# Fitting a minibinder to the face of a four-helix bundle

A tyrosine, flanked by leucines and an isoleucine, stood out on this site of a four-helix bundle protein from the PVC group. The starting design, a 69-residue minibinder, laid its strands across that patch and the acidic residues beyond it. All structures and binding effects here were computed rather than measured, and may be mistaken.

Target sequence: MTSPHFHHEKLTAYQRAIEFVAWVEGVNQEITGRSAAKEQLDRASTSILLNLAEGNGKRSAADRRRFFDIARGSAVECAACLDVFVAKNLITRERAREGKAILHEAVAMISGLISHFSTKIGEDAEGYGLAEFGDKETREGDKKQDSIRP

Starting binder: MKSLLLYVKKKDGSMTLVKERDGEPALKITLDKDGNLTVKELTKEEVEELIKEVKENPSNYSKVIIIVN

Backbone model:
């Protein structure tokens, strides 16, 4: 049984991400014409949602955390895109504040998910011993220079 | 260059977002009332059927947004 705190964070993160993508489309429709700024915000906002979906699937704790990290990074990118929109006079500061409020809650919840799976990563790593293999495992090139000879 | 967004929320809190961009498959993202988030590709026919169902059954939804560009 998933703890109520984790379930709440997961549900809220997903809800806010969906709401934000819909909000972004509404904003981009209000802005006349095409621009790189609109496309960047569209891609970054969609990336939040797709990476949350990837982290939600059946995957190792390390994989889940990695996708949630990407989702959080995309949310931060969206906030920066909104600052650019304001600087270019494409939306008002008040309009940008609406989107940032959704992003703020999403980032807080995603950060909780990352923290949850950081604990699970520790459990997985101990059970598997993966940290011991991260640096080396083969290299072979190193052995050629190992002249440890009597 | 055409795009589509459909966002609906049911009274039980579940949400569906469909997003289509020219040159890419339409994606349906569903969050059910139990918190399960899924992603599925849709054909254009499936997108049109979903839009029709939403427009014909507005009482099933507490929120509906449809944007077509």
């Amino acid at each position: 049984m998933t703890s109520p705190h984790f379930h709440h964070e997961k549900l809220t993160a997903y809800q806010r991400a969906i709401e934000f993508v819909a909000w972004v489309e509404g904003v981009n429709q209000e802005i006349t014409g095409r621009s790189a700024a609109k496309e960047q915000l569209d891609r970054a906002s969609t990336s939040i949602l797709l990476n949350l979906a990837e982290g939600n699937g059946k995957r190792s704790a390390a994989d889940r955390r990695r996708f949630f990290d990407i989702a959080r990074g995309s949310a931060v990118e969206c906030a920066a895109c909104l600052d650019v929109f304001v600087a270019k006079n494409l939306i008002t500061r008040e309009r940008a504040r609406e989107g940032k409020a959704i992003l703020h809650e999403a980032v807080a919840m995603i950060s909780g998910l990352i923290s949850h799976f950081s604990t699970k990563i520790g459990e997985d790593a101990e059970g598997y011993g993966l940290a011991e293999f991260g640096d080396k495992e083969t290299r072979e090139g190193d052995k050629k220079q190992d002249s440890i000879r009597p | 260059m055409k795009s589509l967004l459909l966002y609906v929320k049911k009274k039980d809190g579940s949400m569906t977002l469909v997003k289509e961009r020219d040159g890419e498959p339409a994606l349906k993202i569903t969050l059910d009332k139990d918190g399960n988030l899924t992603v599925k590709e849709l054909t254009k026919e499936e997108v049109e059927e979903l839009i029709k169902e939403v427009k014909e059954n507005p009482s099933n939804y507490s929120k509906v947004i449809i944007i077509v560009n």

Each mutant was built on, and compared with, the best design so far, called the incumbent. All substitutions were in the binder.

## The patch around target Tyr14

G35W + L37W seemed to hurt predicted binding badly. Binder Leu37 had rested against target Tyr14, Leu52 and Ala53, with a backbone hydrogen bond to Asn56, while binder Gly35 grazed target Lys10, Leu11 and Tyr14. The mutant could not be placed reliably. Two indole rings may have been too bulky here, though their effects were not separated.

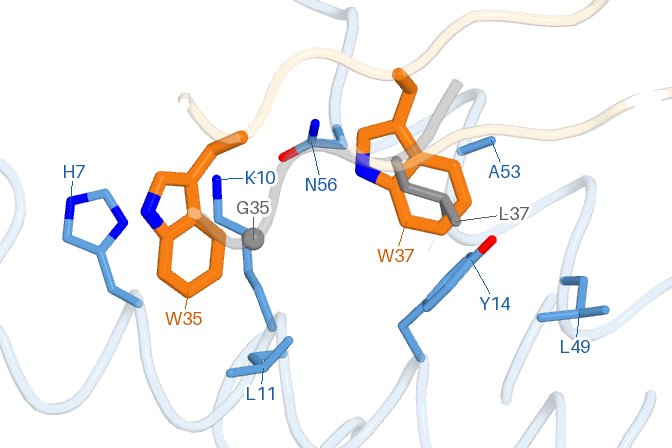
G35W + L37W near target Leu11, Tyr14, Ala53 and Asn56, with old side chains gray, new ones orange and target residues blue. In every panel, a dashed line is a polar contact in that particular model; the text follows the consensus of the predictions, so the two can differ.

For I29Q + N36H, predicted affinity declined sharply. Binder Ile29 had leaned on target Leu49, and binder Asn36 had only brushed target Asn56. No dependable complex emerged afterwards. A polar amide facing a leucine was a plausible cause, but the histidine could have contributed.

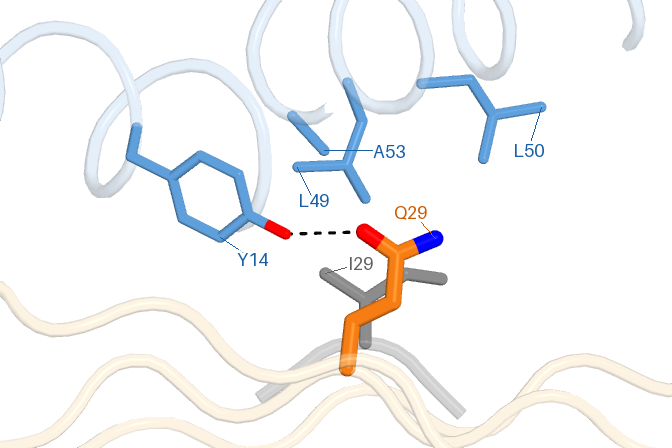
I29Q beside target Tyr14, Leu49, Leu50 and Ala53.

## Along the target helix from Leu11 to Gln29

In this model, L27V + I67V appeared to leave the binder no better or worse at binding. Binder Val27 skimmed target Leu50 as leucine had, and binder Val67 still met target Glu25 and Gln29, so both positions apparently tolerated a smaller hydrophobe. Binder Arg21 added contacts with target Asp42, Arg43 and Thr46 without evident benefit. The starting design remained the incumbent.

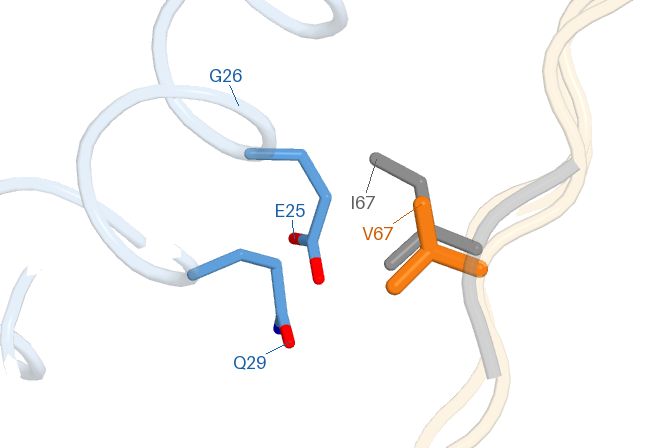
I67V beside target Glu25, Gly26 and Gln29.

L5T + M15R seemed to do heavy damage to modelled binding. Binder Leu5 had covered target Ala22 and Glu25; threonine hydrogen-bonded to Glu25 but lost Ala22. Binder Met15 had spanned target Gln15, Ile18 and Glu19. Arginine kept Ile18 and bonded to the Gln15 backbone, but brought its positive charge near target Arg16. Repulsion and lost packing may have outweighed the new hydrogen bonds.

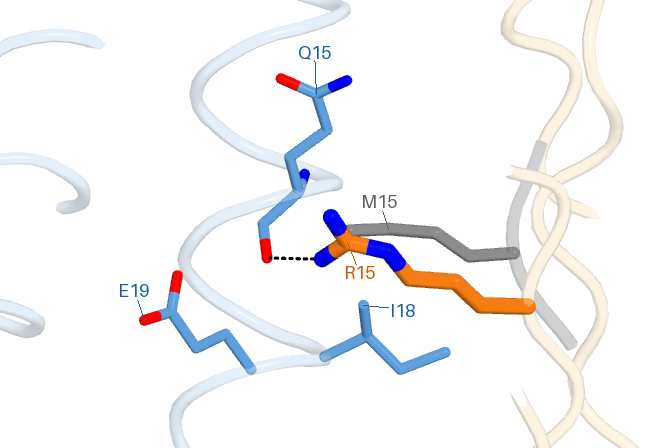
M15R beside target Gln15, Ile18 and Glu19.

For M15Q + R21K, computed affinity fell steeply. Binder Lys21 preserved arginine's salt bridge to target Asp42, whereas binder Gln15 made only glancing contact with target Gln15 and Ile18. Losing methionine's flexible, nonpolar surface looked the likelier explanation, although it was not tested alone.

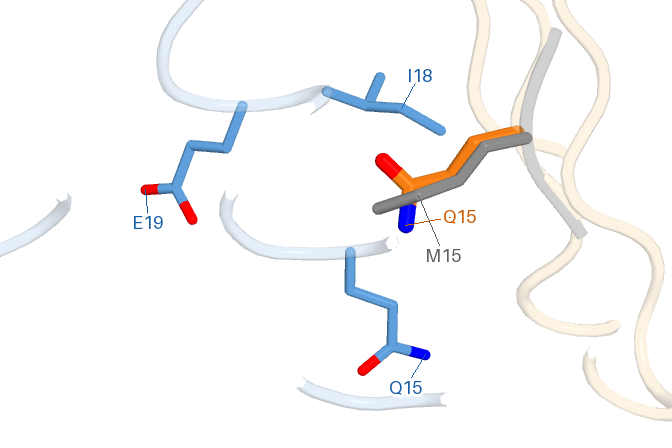
M15Q facing target Gln15, Ile18 and Glu19.

In the model, I29V + L31F appeared to make the binder much worse at binding. Binder Val29 still reached target Leu49. Binder Leu31 had nestled among target Leu11, Tyr14, Gln15 and Ile18, and phenylalanine retained all but Ile18. A flat ring may have suited that hollow poorly, but the modest contact changes did not fully explain so large a drop.

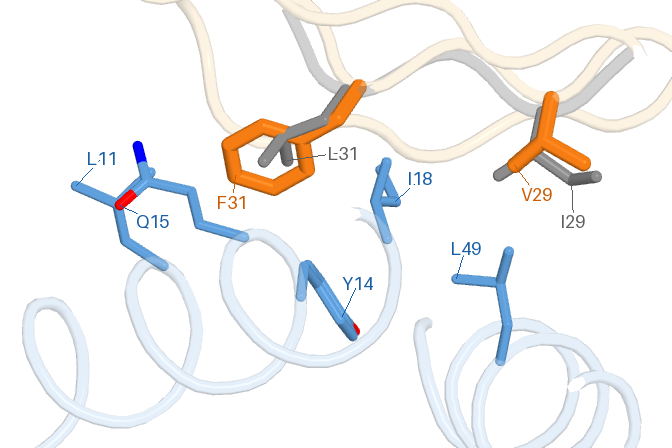
I29V + L31F among target Leu11, Tyr14, Gln15, Ile18 and Leu49.

L5W + M15N seemed very harmful to predicted binding. Binder Leu5 and Met15 had both lain along the target helix, and the mutant had no trustworthy placement. Tryptophan may have crowded target Ala22, while asparagine was probably too short and polar to cover target Ile18.

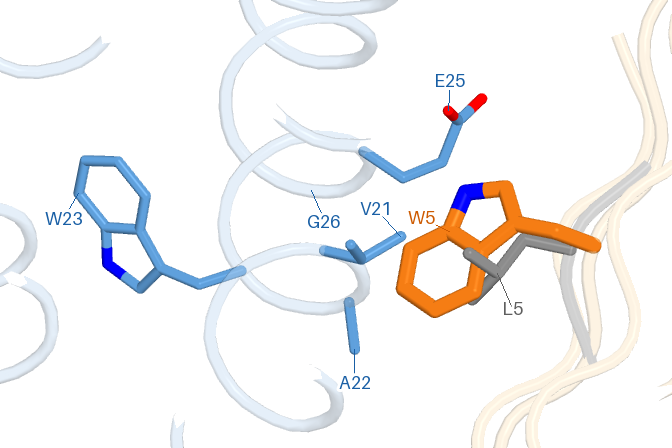
L5W, overlaid on the incumbent's pose, near target Val21, Ala22 and Glu25.

For K19R + L31V, expected affinity dropped a long way. Binder Arg19 maintained lysine's salt bridges to target Glu25 and Asp42. Binder Val31 held target Tyr14 and Ile18 but lost Leu11 and Gln15, suggesting that valine was too short to fill the space. The incumbent was still the starting design.

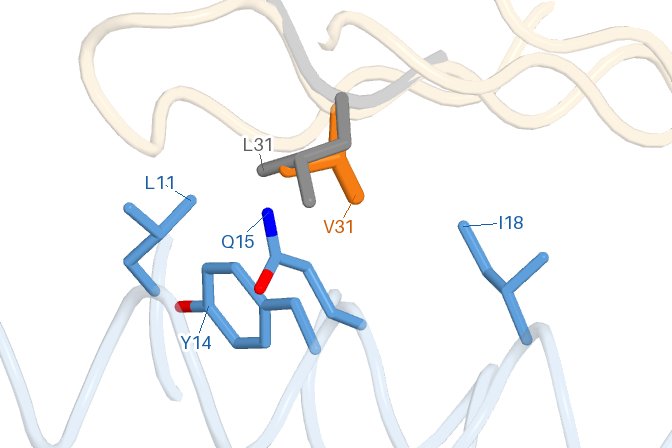
L31V beside target Leu11, Tyr14, Gln15 and Ile18.

## The rim near target Gln29 and Leu50, and positions off the interface

In this model, K11P + N69S appeared to leave the binder better at binding. Binder position 11, in a loop, had no lasting target contact either way, and binder Ser69 brushed target Gln29 as asparagine had. Neighbouring binder Val68 gained a backbone hydrogen bond to that glutamine. Proline may have stiffened the loop, or serine let the strand end settle. Both substitutions were carried forward.

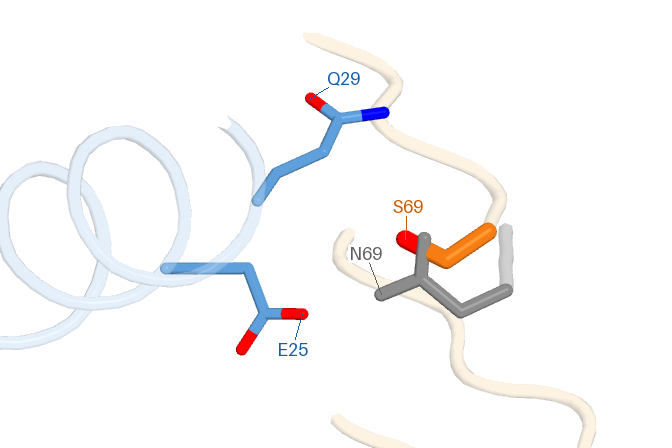
N69S near target Glu25 and Gln29.

For L27I + I67V, predicted affinity held steady. Binder Leu27 sat against target Leu50 in the new incumbent, and isoleucine loosened that contact. Binder Val67 kept target Glu25 and Gln29. Binder Val68 lost its hydrogen bond while binder Leu17 and Arg21 gained contacts, perhaps an even trade. The pair was not kept.

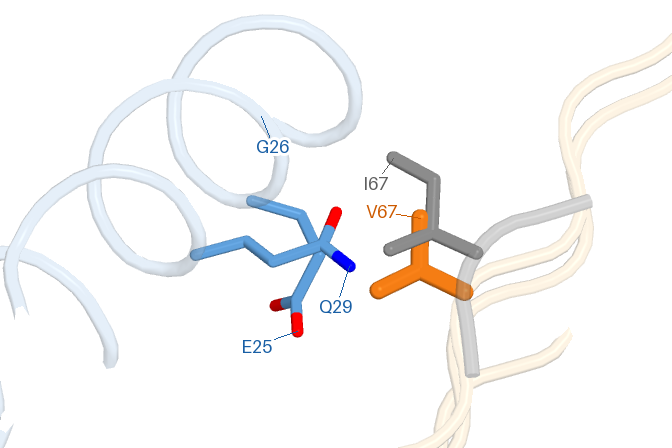
I67V facing target Glu25, Gly26 and Gln29.

L27I + S62V seemed to help predicted binding, and this mutant became the incumbent. Binder Ile27 only grazed target Thr46 and Leu50, and binder position 62 stayed off the interface. Binder Ser69 replaced Val68 as hydrogen-bond partner to target Gln29. Binder Arg21 bonded to target Thr46 and the Asp42 backbone, but those bonds had appeared before without benefit, so the contacts explained little. Beta-branched residues favor strands and may have steadied the sheet.

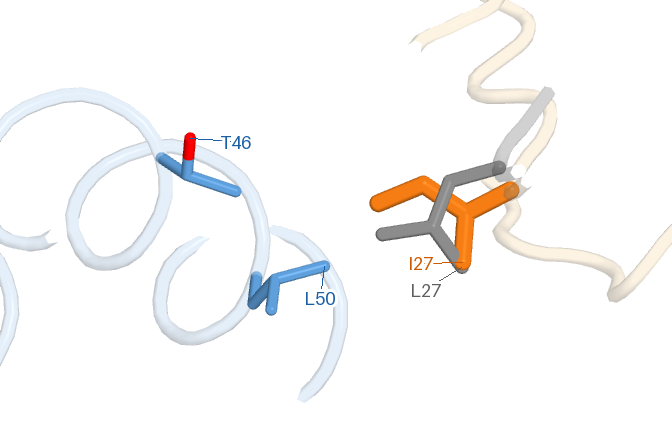
L27I beside target Thr46 and Leu50.

In the model, L50A + P58L appeared to leave binding about where it was. Neither binder position, one helical and one in a loop, engaged the target consistently before or after, which probably explained the indifference. The incumbent stayed.

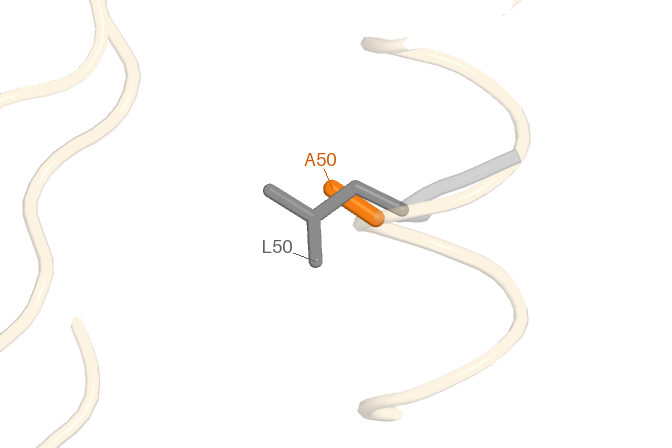
L50A in the binder, with no target residue close enough to draw.

## The hydrophobic center and its acidic border

I29W + G35F seemed to hurt computed binding severely. Binder Ile29 had contacted target Leu49, and binder Gly35 had lain lightly against the target around Leu11 and Tyr14. With aromatics at both, no convincing bound arrangement was found. As with G35W + L37W, crowding was a reasonable guess.

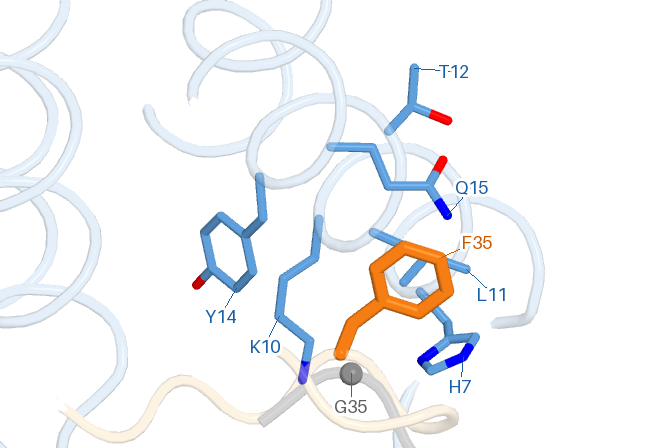
G35F, overlaid on the incumbent's pose, near target Lys10, Leu11 and Tyr14.

For L5R + L31I, modelled affinity declined greatly. Binder Leu5 had covered target Val21, Ala22 and Glu25; arginine found no stable partner, despite the nearby glutamate. Binder Ile31 lost leucine's contact with target Gln15, and binder Arg21 let go of target Asp42 and Thr46. Opposite charge apparently could not replace nonpolar fit, though the altered branching at position 31 may also have mattered.

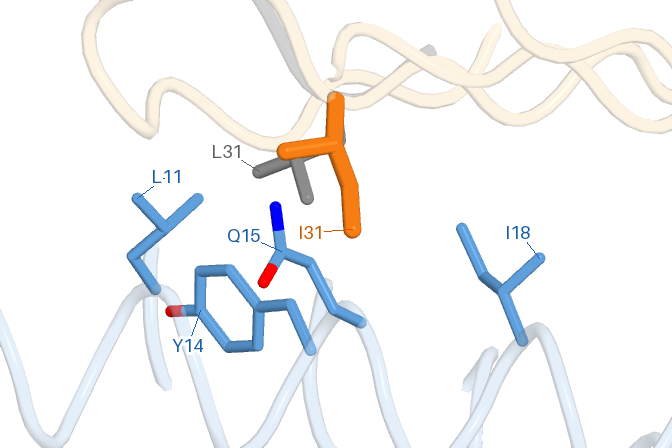
L31I among target Leu11, Tyr14, Gln15 and Ile18.

In this model, L5D + I67E appeared to leave the binder far worse at binding. Both original side chains had packed against target Glu25. Binder Asp5 now put a negative charge beside it, binder Glu67 made no persistent contact, and binder Arg21 lost its salt bridge. Repulsion and lost packing were the likely costs, and a new bridge from binder Lys9 to target Glu19 did not compensate.

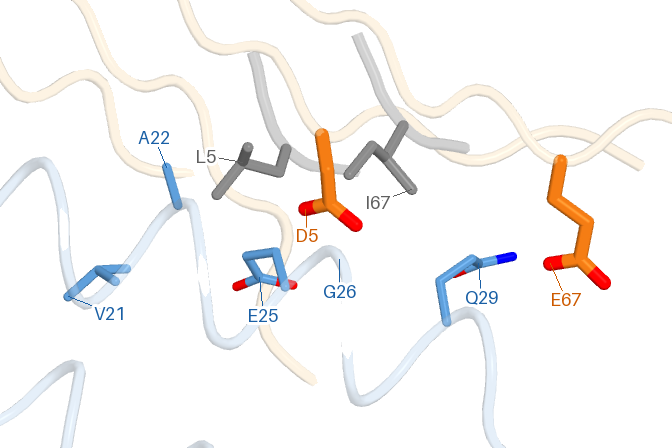
L5D + I67E near target Val21, Ala22, Glu25 and Gln29.

M15Q + K44L seemed to weaken predicted binding drastically. Binder position 44 remained off the interface, while glutamine at binder position 15 again scarcely reached target Gln15 and Ile18, where methionine had packed. Binder Tyr7 also lost target Ala22, and binder Arg21 lost target Asp42. Two large drops with different companion substitutions pointed toward M15Q, without isolating it.

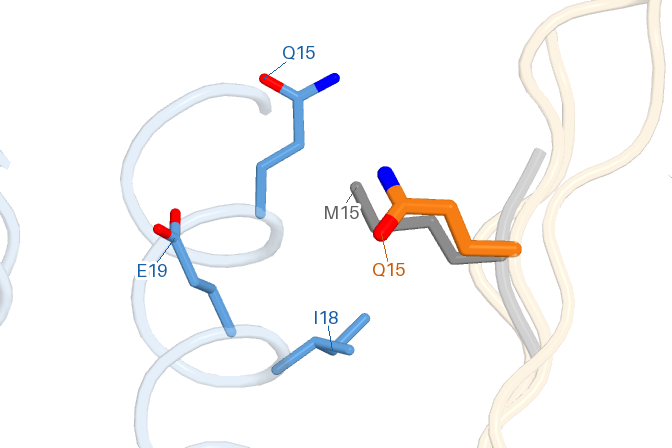
M15Q beside target Gln15, Ile18 and Glu19.

## The interface as a whole

The best design was K11P + L27I + S62V + N69S, which was predicted to bind better than the start and had a confidently modelled interface.

Its sequence: MKSLLLYVKKPDGSMTLVKERDGEPAIKITLDKDGNLTVKELTKEEVEELIKEVKENPSNYVKVIIIVS

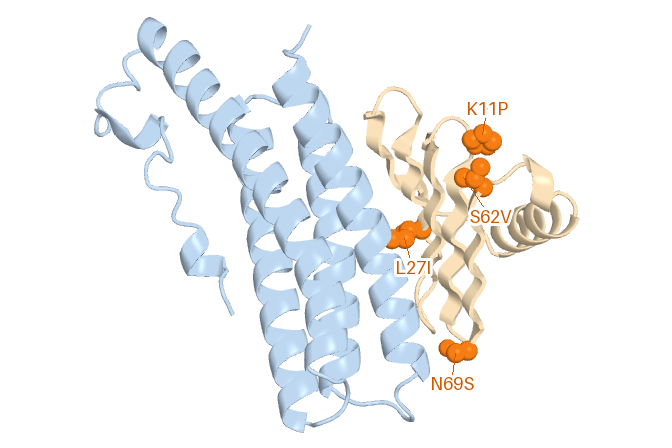
The final complex, with the target pale blue, the binder pale orange and side chains that differ from the start as orange spheres.

The predictions favored medium-sized nonpolar side chains at the center: binder Leu31 and Leu37 around target Tyr14, binder Ile29 on target Leu49, binder Met15 over target Gln15 and Ile18, and binder Leu5 against target Val21, Ala22 and Glu25. Binder Tyr7, Leu17 and Val39 added packing but were never varied. At the border, binder Lys19 and Arg21 supplied positive charge for target Asp42, with Lys19 also reaching target Glu25. Binder positions 27 and 67 accepted either isoleucine or valine.

Because substitutions came in pairs, individual preferences remained inferences. The predictions argued against large aromatics at binder positions 29, 35 and 37, polar replacements for Leu5, Met15 or Ile29, reshaping Leu31, and acids near target Glu25. They favored preserving the central packing while adjusting the rim and the supporting loop and strands.